Q: A phenylalanine on a target loop lies amid this site, facing a 63-residue helical minibinder. The target is an EthD domain-containing protein from Pleosporales.

Target: MSSTSKIAAVVAYPSQHPESGAKLTFDMDYYLASHMPMIERAWGPYGLKSWSINTFADPSPLTGTTPPYLVQTTCYFDSVDNLKIALEKGSEQTKPDVEKFSNVFPVIWVGEVGSSNVLVGPDEGTAQA

Starting binder: SLEEEATRLFNEKLAAYIRAHGGSPDAAELVRSLKYNFRQQLEAAKRNGLTEESVRLIIRILF

Predicted structure:
Amino acid sequence: MSSTSKIAAVVAYPSQHPESGAKLTFDMDYYLASHMPMIERAWGPYGLKSWSINTFADPSPLTGTTPPYLVQTTCYFDSVDNLKIALEKGSEQTKPDVEKFSNVFPVIWVGEVGSSNVLVGPDEGTAQA
Amino acid sequence: SLEEEATRLFNEKLAAYIRAHGGSPDAAELVRSLKYNFRQQLEAAKRNGLTEESVRLIIRILF
């Protein structure tokens, strides 16, 4: 299964601020109930197609260490130009809201959405395999 | 210079942020976060050559 969106804006909240050492405090309930709907309203008109959120276990079950980020939201757009317009037109509404759920501002990176696949086990593949 | 312009715009936006949000419980940490993020974005953009567009986008990413 491949994505039709070509651009991922990755928004990541650090587990510990790299300069001050402050540990992240993050209100996920507010984020999901209030902030993400605000993002949809602010960026939707300018090309936001979908989003997903990952949370990272602390400590990591693989290494026992604290991951560098605890919350990562990926916002998907069809192009960098759409993302630029959304940032230009929509961020004034959304940035002041960050203090309602986080004690640090996130970092943002932009990537191209590559290939993807959903692996289907023997019993799960009867419909589409 | 574009670096001086970016710094001026950042300080202007930061001052506005502090006026609106400086009383919040996490305001000091959020301000440090903005300053750190600005430094990182500016230095990354300088490696590729600053443009008026990159300066504008740096400010939009932060604010």
């Amino acid at each position: 299964m491949s994505s039709t969106s070509k651009i991922a804006a990755v928004v990541a909240y650090p587990s510990q601020h790299p300069e001050s050492g402050a540990k992240l405090t993050f209100d996920m309930d507010y984020y999901l109930a209030s902030h993400m709907p605000m993002i949809e309203r602010a960026w939707g008109p300018y090309g936001l197609k979908s989003w997903s959120i990952n949370t990272f276990a602390d400590p990591s079950p693989l290494t026992g260490t604290t991951p560098p980020y605890l919350v990562q939201t990926t916002c998907y757009f069809d192009s960098v130009d759409n993302l630029k317009i959304a940032l230009e037109k929509g961020s004034e509404q959304t940035k002041p809201d960050v203090e309602k759920f986080s004690n640090v501002f996130p970092v943002i990176w932009v990537g191209e959405v590559g290939s993807s696949n959903v692996l289907v086990g023997p019993d799960e593949g009867t419909a589409q395999a | 210079s574009l670096e001086e312009e970016a710094t001026r715009l950042f300080n202007e936006k930061l001052a506005a942020y502090i006026r609106a949000h400086g009383g919040s419980p996490d305001a000091a940490e959020l301000v440090r976060s903005l300053k750190y993020n600005f430094r990182q974005q500016l230095e990354a953009a300088k490696r590729n050559g600053l443009t008026e567009e990159s300066v504008r986008l740096i400010i939009r990413i932060l604010f």

How are variants judged?

A: Each is compared with the parent, the best design so far. All structures and outcomes are predictions, untested by experiment.

Q: Binder L34, on helix 2, rests against that phenylalanine, target F105. What does L34Y do?

A: Predicted affinity falls steeply. No reliable bound arrangement emerges, perhaps because a rigid aromatic ring cannot fit beside F105.

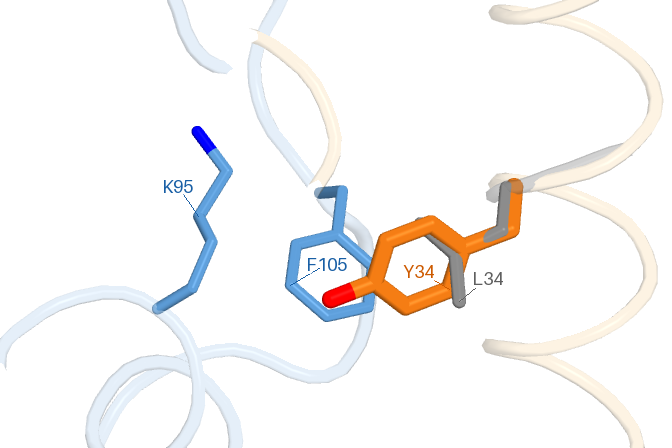
L34Y overlaid on the parent's pose near target K95 and F105, with the old side chain gray, the new one orange and target residues blue. Only one of the repeated predictions is pictured each time, with dashes for its possible hydrogen bonds; the discussion ignores those that don't recur across predictions.

Q: Binder L30 touches target E99, N103, V104 and F105. How about L30V?

A: It comes out far behind in the prediction, with no dependable placement. Valine is shorter and less suited to a helix, and probably cannot fill leucine's space.

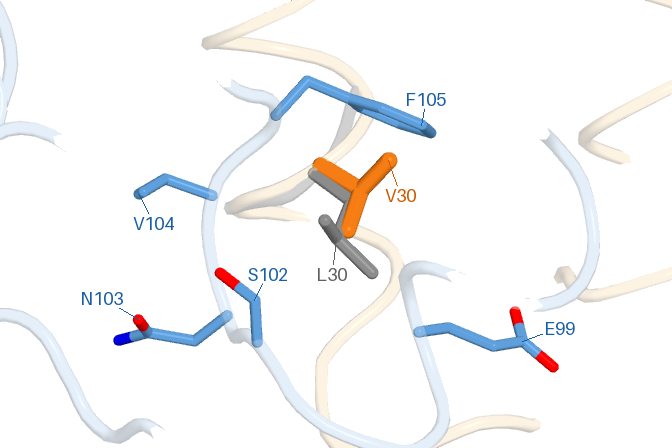
L30V overlaid on the parent's pose, near target E99 and S102 through F105.

Q: And L34K, back at the leucine beside target F105?

A: Predicted affinity rises, making this the parent. Lysine still meets F105, probably through its flexible hydrocarbon stem. Binder L62 now touches that ring and binder Y17 leaves it, so local repacking may contribute.

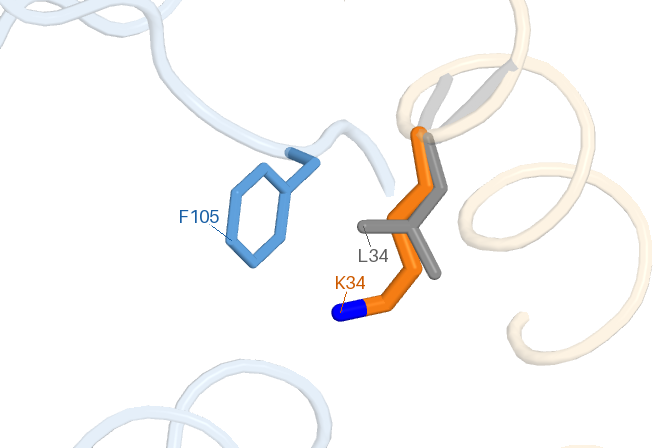
L34K beside target F105.

Q: Binder E29, on helix 2, hydrogen-bonds to target S20 and touches A22. What happens with E29S?

A: It comes out far ahead in the prediction and is carried forward. S29 hydrogen-bonds to the backbone of target N103, and its own backbone bonds to target H17. The small side chain may let the helix settle closer, as binder L30 and S33 also gain contacts.

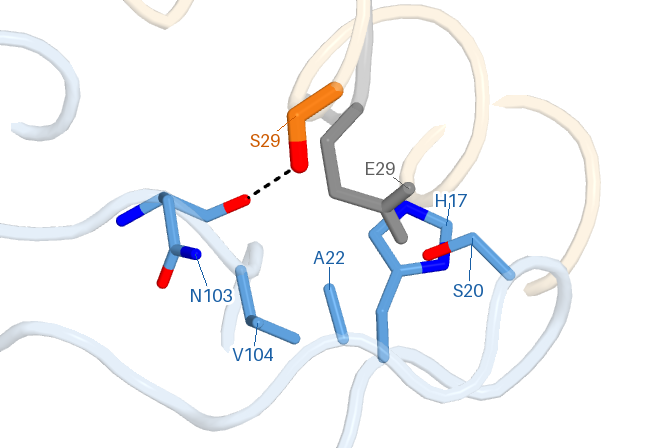
E29S among target H17, S20, A22, N103 and V104.

Q: On helix 3, binder I61 contacts target L87 and I108. What about I61D?

A: This is expected to be a much weaker binder. Its placement is uncertain, plausibly because burying a charge against hydrophobic residues is costly.

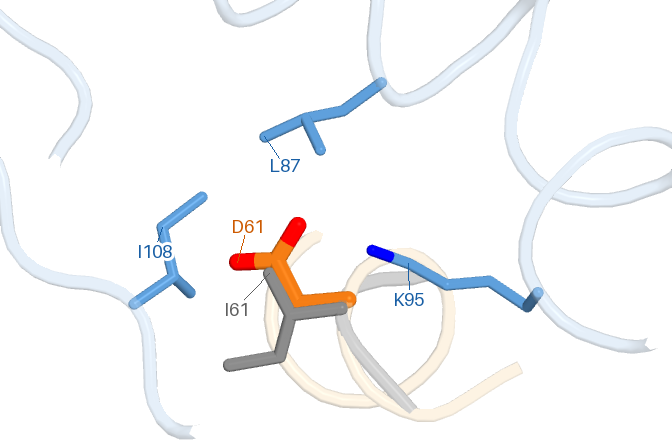
I61D overlaid on the parent's pose, near target L87, K95 and I108.

Q: Binder N37, on helix 2, hydrogen-bonds to the backbone of target P106. How does N37D fare?

A: The mutation is predicted to be very harmful, leaving no trustworthy complex. Asparagine can donate a hydrogen bond to a backbone carbonyl and aspartate cannot, which likely matters more than their similar shape.

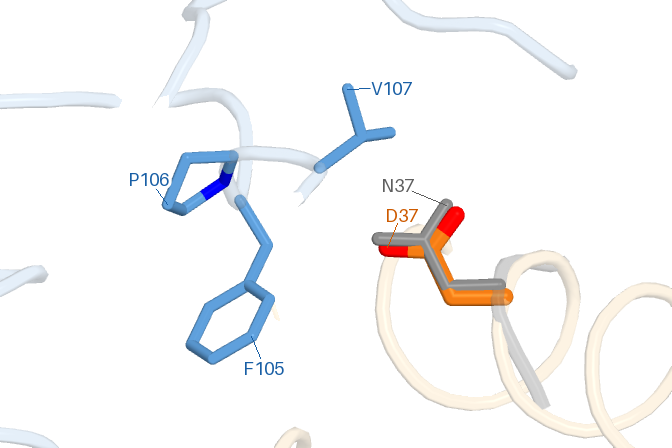
N37D near target F105, P106 and V107.

Q: Binder D26, early in helix 2, leans on target N103. What does D26N do?

A: It is predicted to be helpful and joins the parent. N26 keeps that contact and hydrogen-bonds to the backbones of target E99 and S102. The amide apparently supplies a donor that the acid lacks.

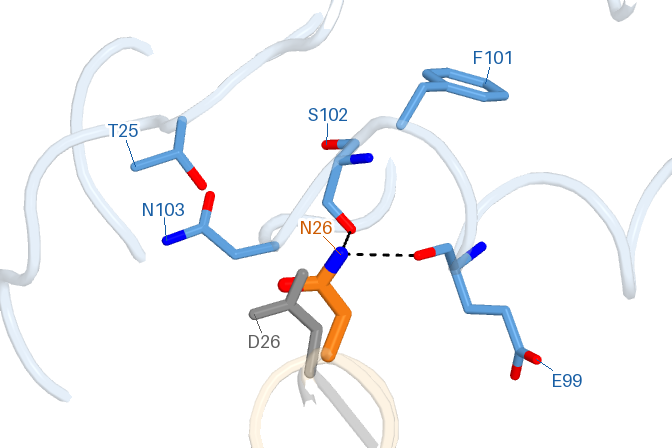
D26N with target T25, E99, F101, S102 and N103.

Q: The binder's terminal F63 only grazes target S91, E92 and K95. And F63Y?

A: Predicted affinity falls sharply. Tyrosine just brushes K95, and some helix 3 packing against target K84 and E88 is lost. The contacts do not readily explain so large a drop.

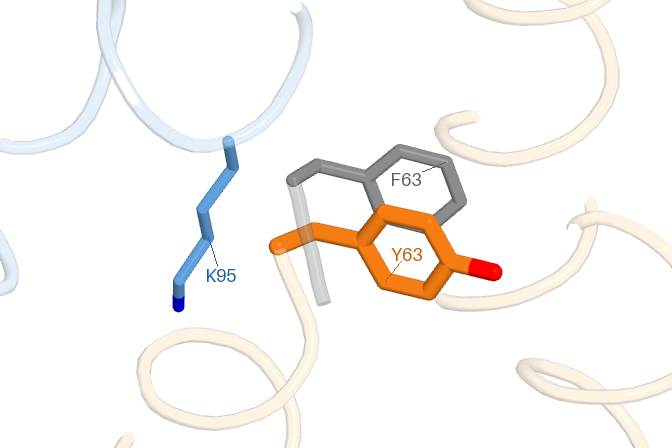
F63Y near target K95.

Q: Binder I61 now rests on target I108. What comes of I61M?

A: It is predicted to be harmless but no improvement, so the parent stays. Methionine keeps the I108 contact, suggesting that hydrophobic character matters more here than exact shape.

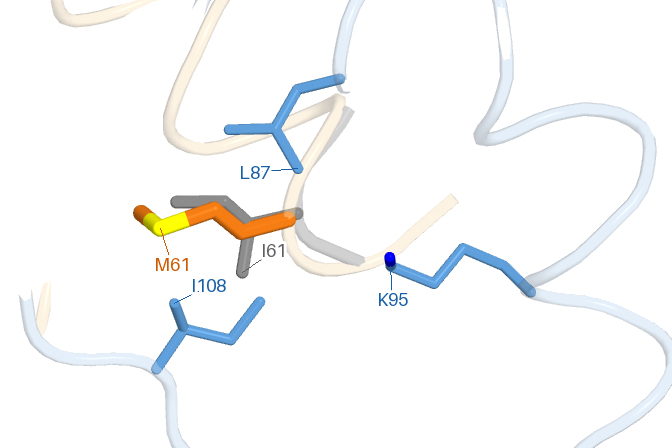
I61M near target L87, K95 and I108.

Q: Binder L30 now spans target V98, E99 and N103 through F105. What about L30G?

A: The variant comes out far behind in the prediction. Glycine scarcely reaches N103 and F105, and binder H21 loses its hold on target E99. As with valine, the likely problem is too little side chain, along with a less stable helix.

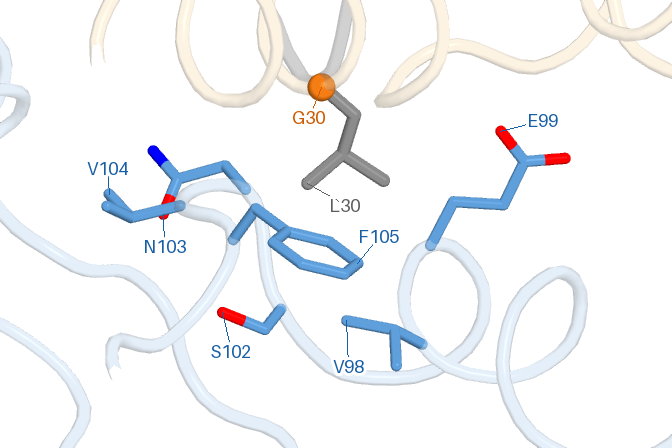
L30G facing target V98, E99 and S102 through F105.

Q: Binder N26 bonds to the target backbone at E99 and S102. How does N26Q compare?

A: Predicted affinity holds about level, and N26 is retained. Glutamine makes the same bonds, so either amide seems to serve.

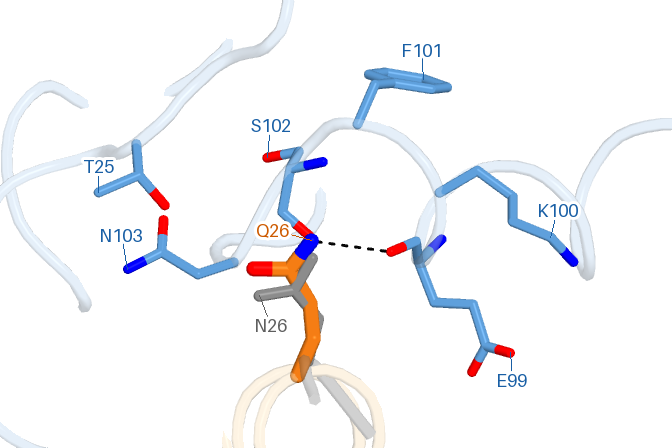
N26Q with target T25 and E99 through N103.

Q: Binder R60, on helix 3, lies against target E88 and S91, its backbone bonding to S91. What of R60M?

A: This is expected to be a weaker binder. Methionine touches target L87 and E88, and the backbone bond shifts to target K95. Losing a positive charge near acidic E88 may be the cost.

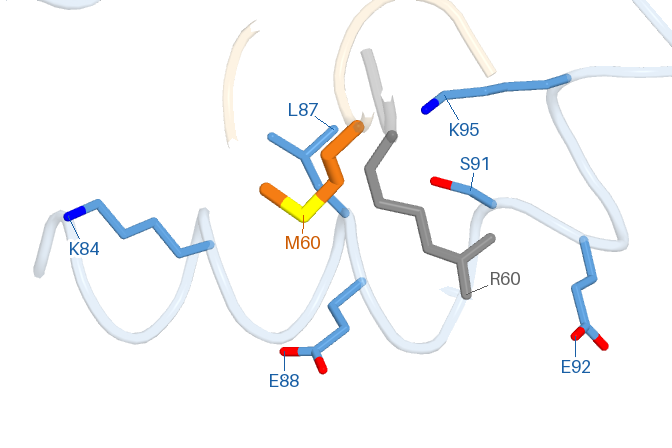
R60M alongside target K84, L87, E88, S91, E92 and K95.

Q: Binder S33, on helix 2, nestles against target H17 and F105, hydrogen-bonding to H17 and the F105 backbone. What does S33K do?

A: Predicted affinity falls a long way. No convincing complex forms, probably because lysine is too large for this space.

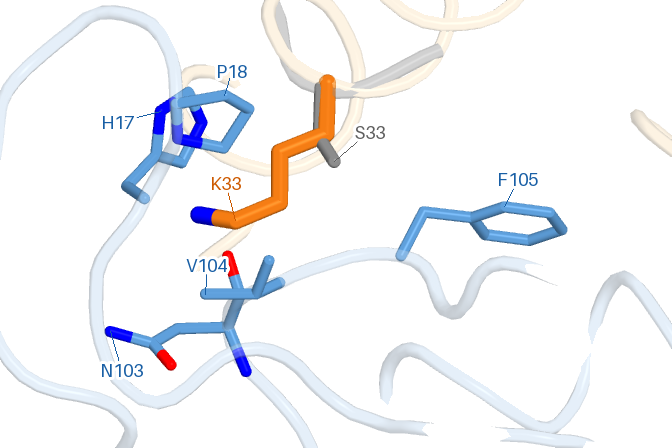
S33K overlaid on the parent's pose, near target H17, P18 and N103 through F105.

Q: And F63S, at the binder residue that skims target S91, E92 and K95?

A: It comes out behind in the prediction. Serine retains only a glancing contact with K95, and the cause again remains unclear.

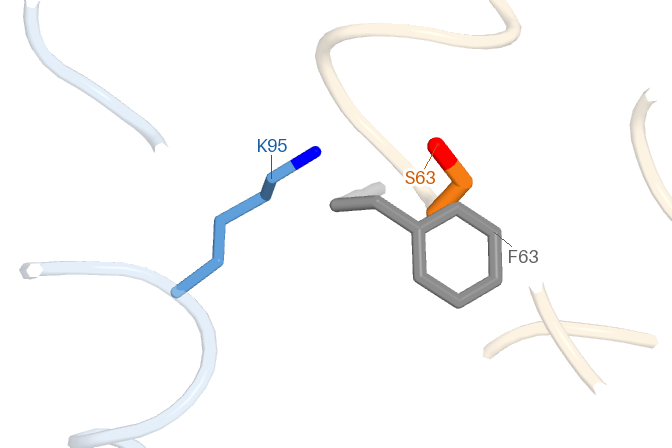
F63S near target K95.

Q: Binder E53, on helix 3, forms a salt bridge with target K84. How does E53L do?

A: It is predicted to be very harmful. Leucine hardly meets K84, and the missing charge pair is the likely reason.

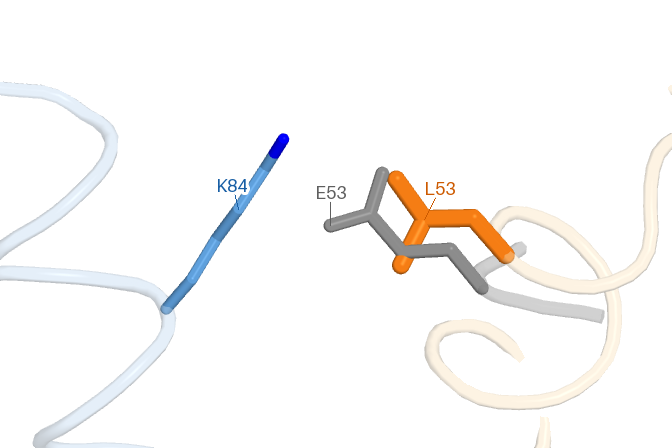
E53L opposite target K84.

Q: What about S33Q, at the serine between target H17 and F105?

A: The variant is expected to be a far weaker binder. Glutamine keeps serine's bonds and adds contacts with target P18 and V104, but binder K34 loses target F105 and binder N37 loses target P106. As with lysine, bulk seems to be the trouble, here dislodging its neighbours.

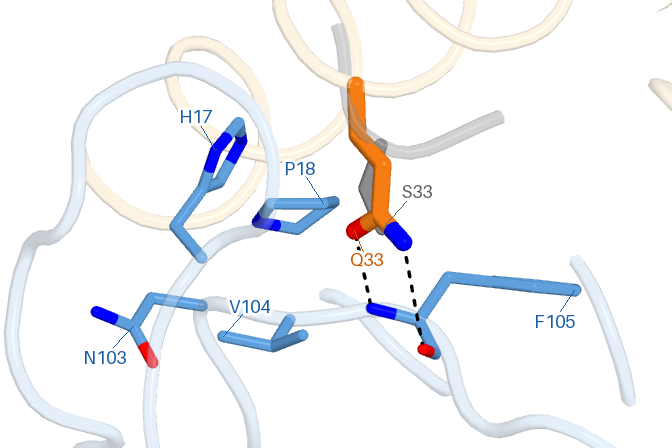
S33Q among target H17, P18 and N103 through F105.

Q: Binder S29 bonds to target H17 and the N103 backbone. What happens with S29D?

A: Predicted affinity falls heavily. Aspartate touches both residues but loses the bond to N103. Like the original glutamate, it lacks a side-chain donor, which may explain the preference for serine.

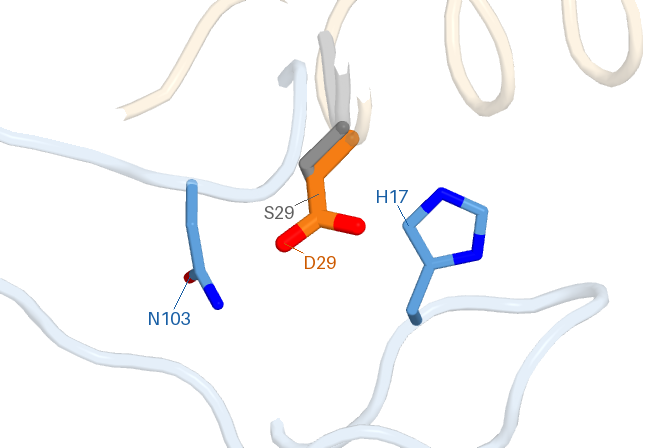
S29D beside target H17 and N103.

Q: Which design is best overall?

A: The one carrying L34K, E29S and D26N, which comes out far ahead of the start in the prediction and has a confidently modelled interface.

Final binder: SLEEEATRLFNEKLAAYIRAHGGSPNAASLVRSKKYNFRQQLEAAKRNGLTEESVRLIIRILF

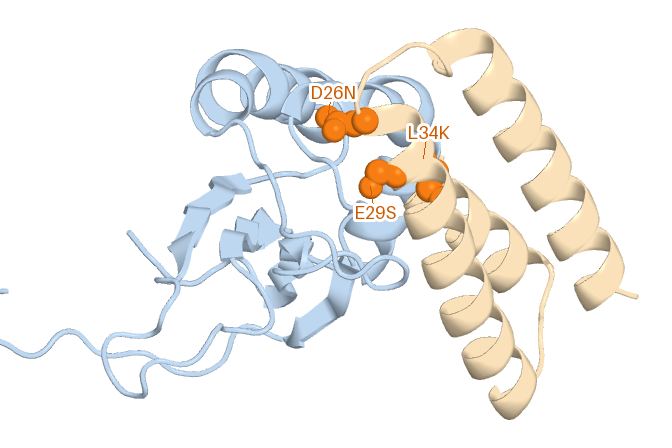
The final complex, with the target pale blue, the binder pale orange and its changed side chains N26, S29 and K34 as orange spheres.

Q: So what does this target want from a binder?

A: The predictions favor a helix lying close along the target's E99 to P106 stretch and donating hydrogen bonds to its backbone. On the binder, that means an amide at 26, small serines at 29 and 33, and asparagine at 37, with leucine at 30 and lysine at 34 covering target F105. On helix 3, they favor glutamate at 53 facing target K84, arginine at 60 near target E88, and isoleucine or methionine at 61 against target I108. Phenylalanine is preferred at binder position 63, for unclear reasons.

They disfavor acids at binder positions 26, 29, 37 and 61, long side chains at 33, tyrosine at 34, smaller residues at 30, and hydrophobic replacements for the charges at 53 and 60.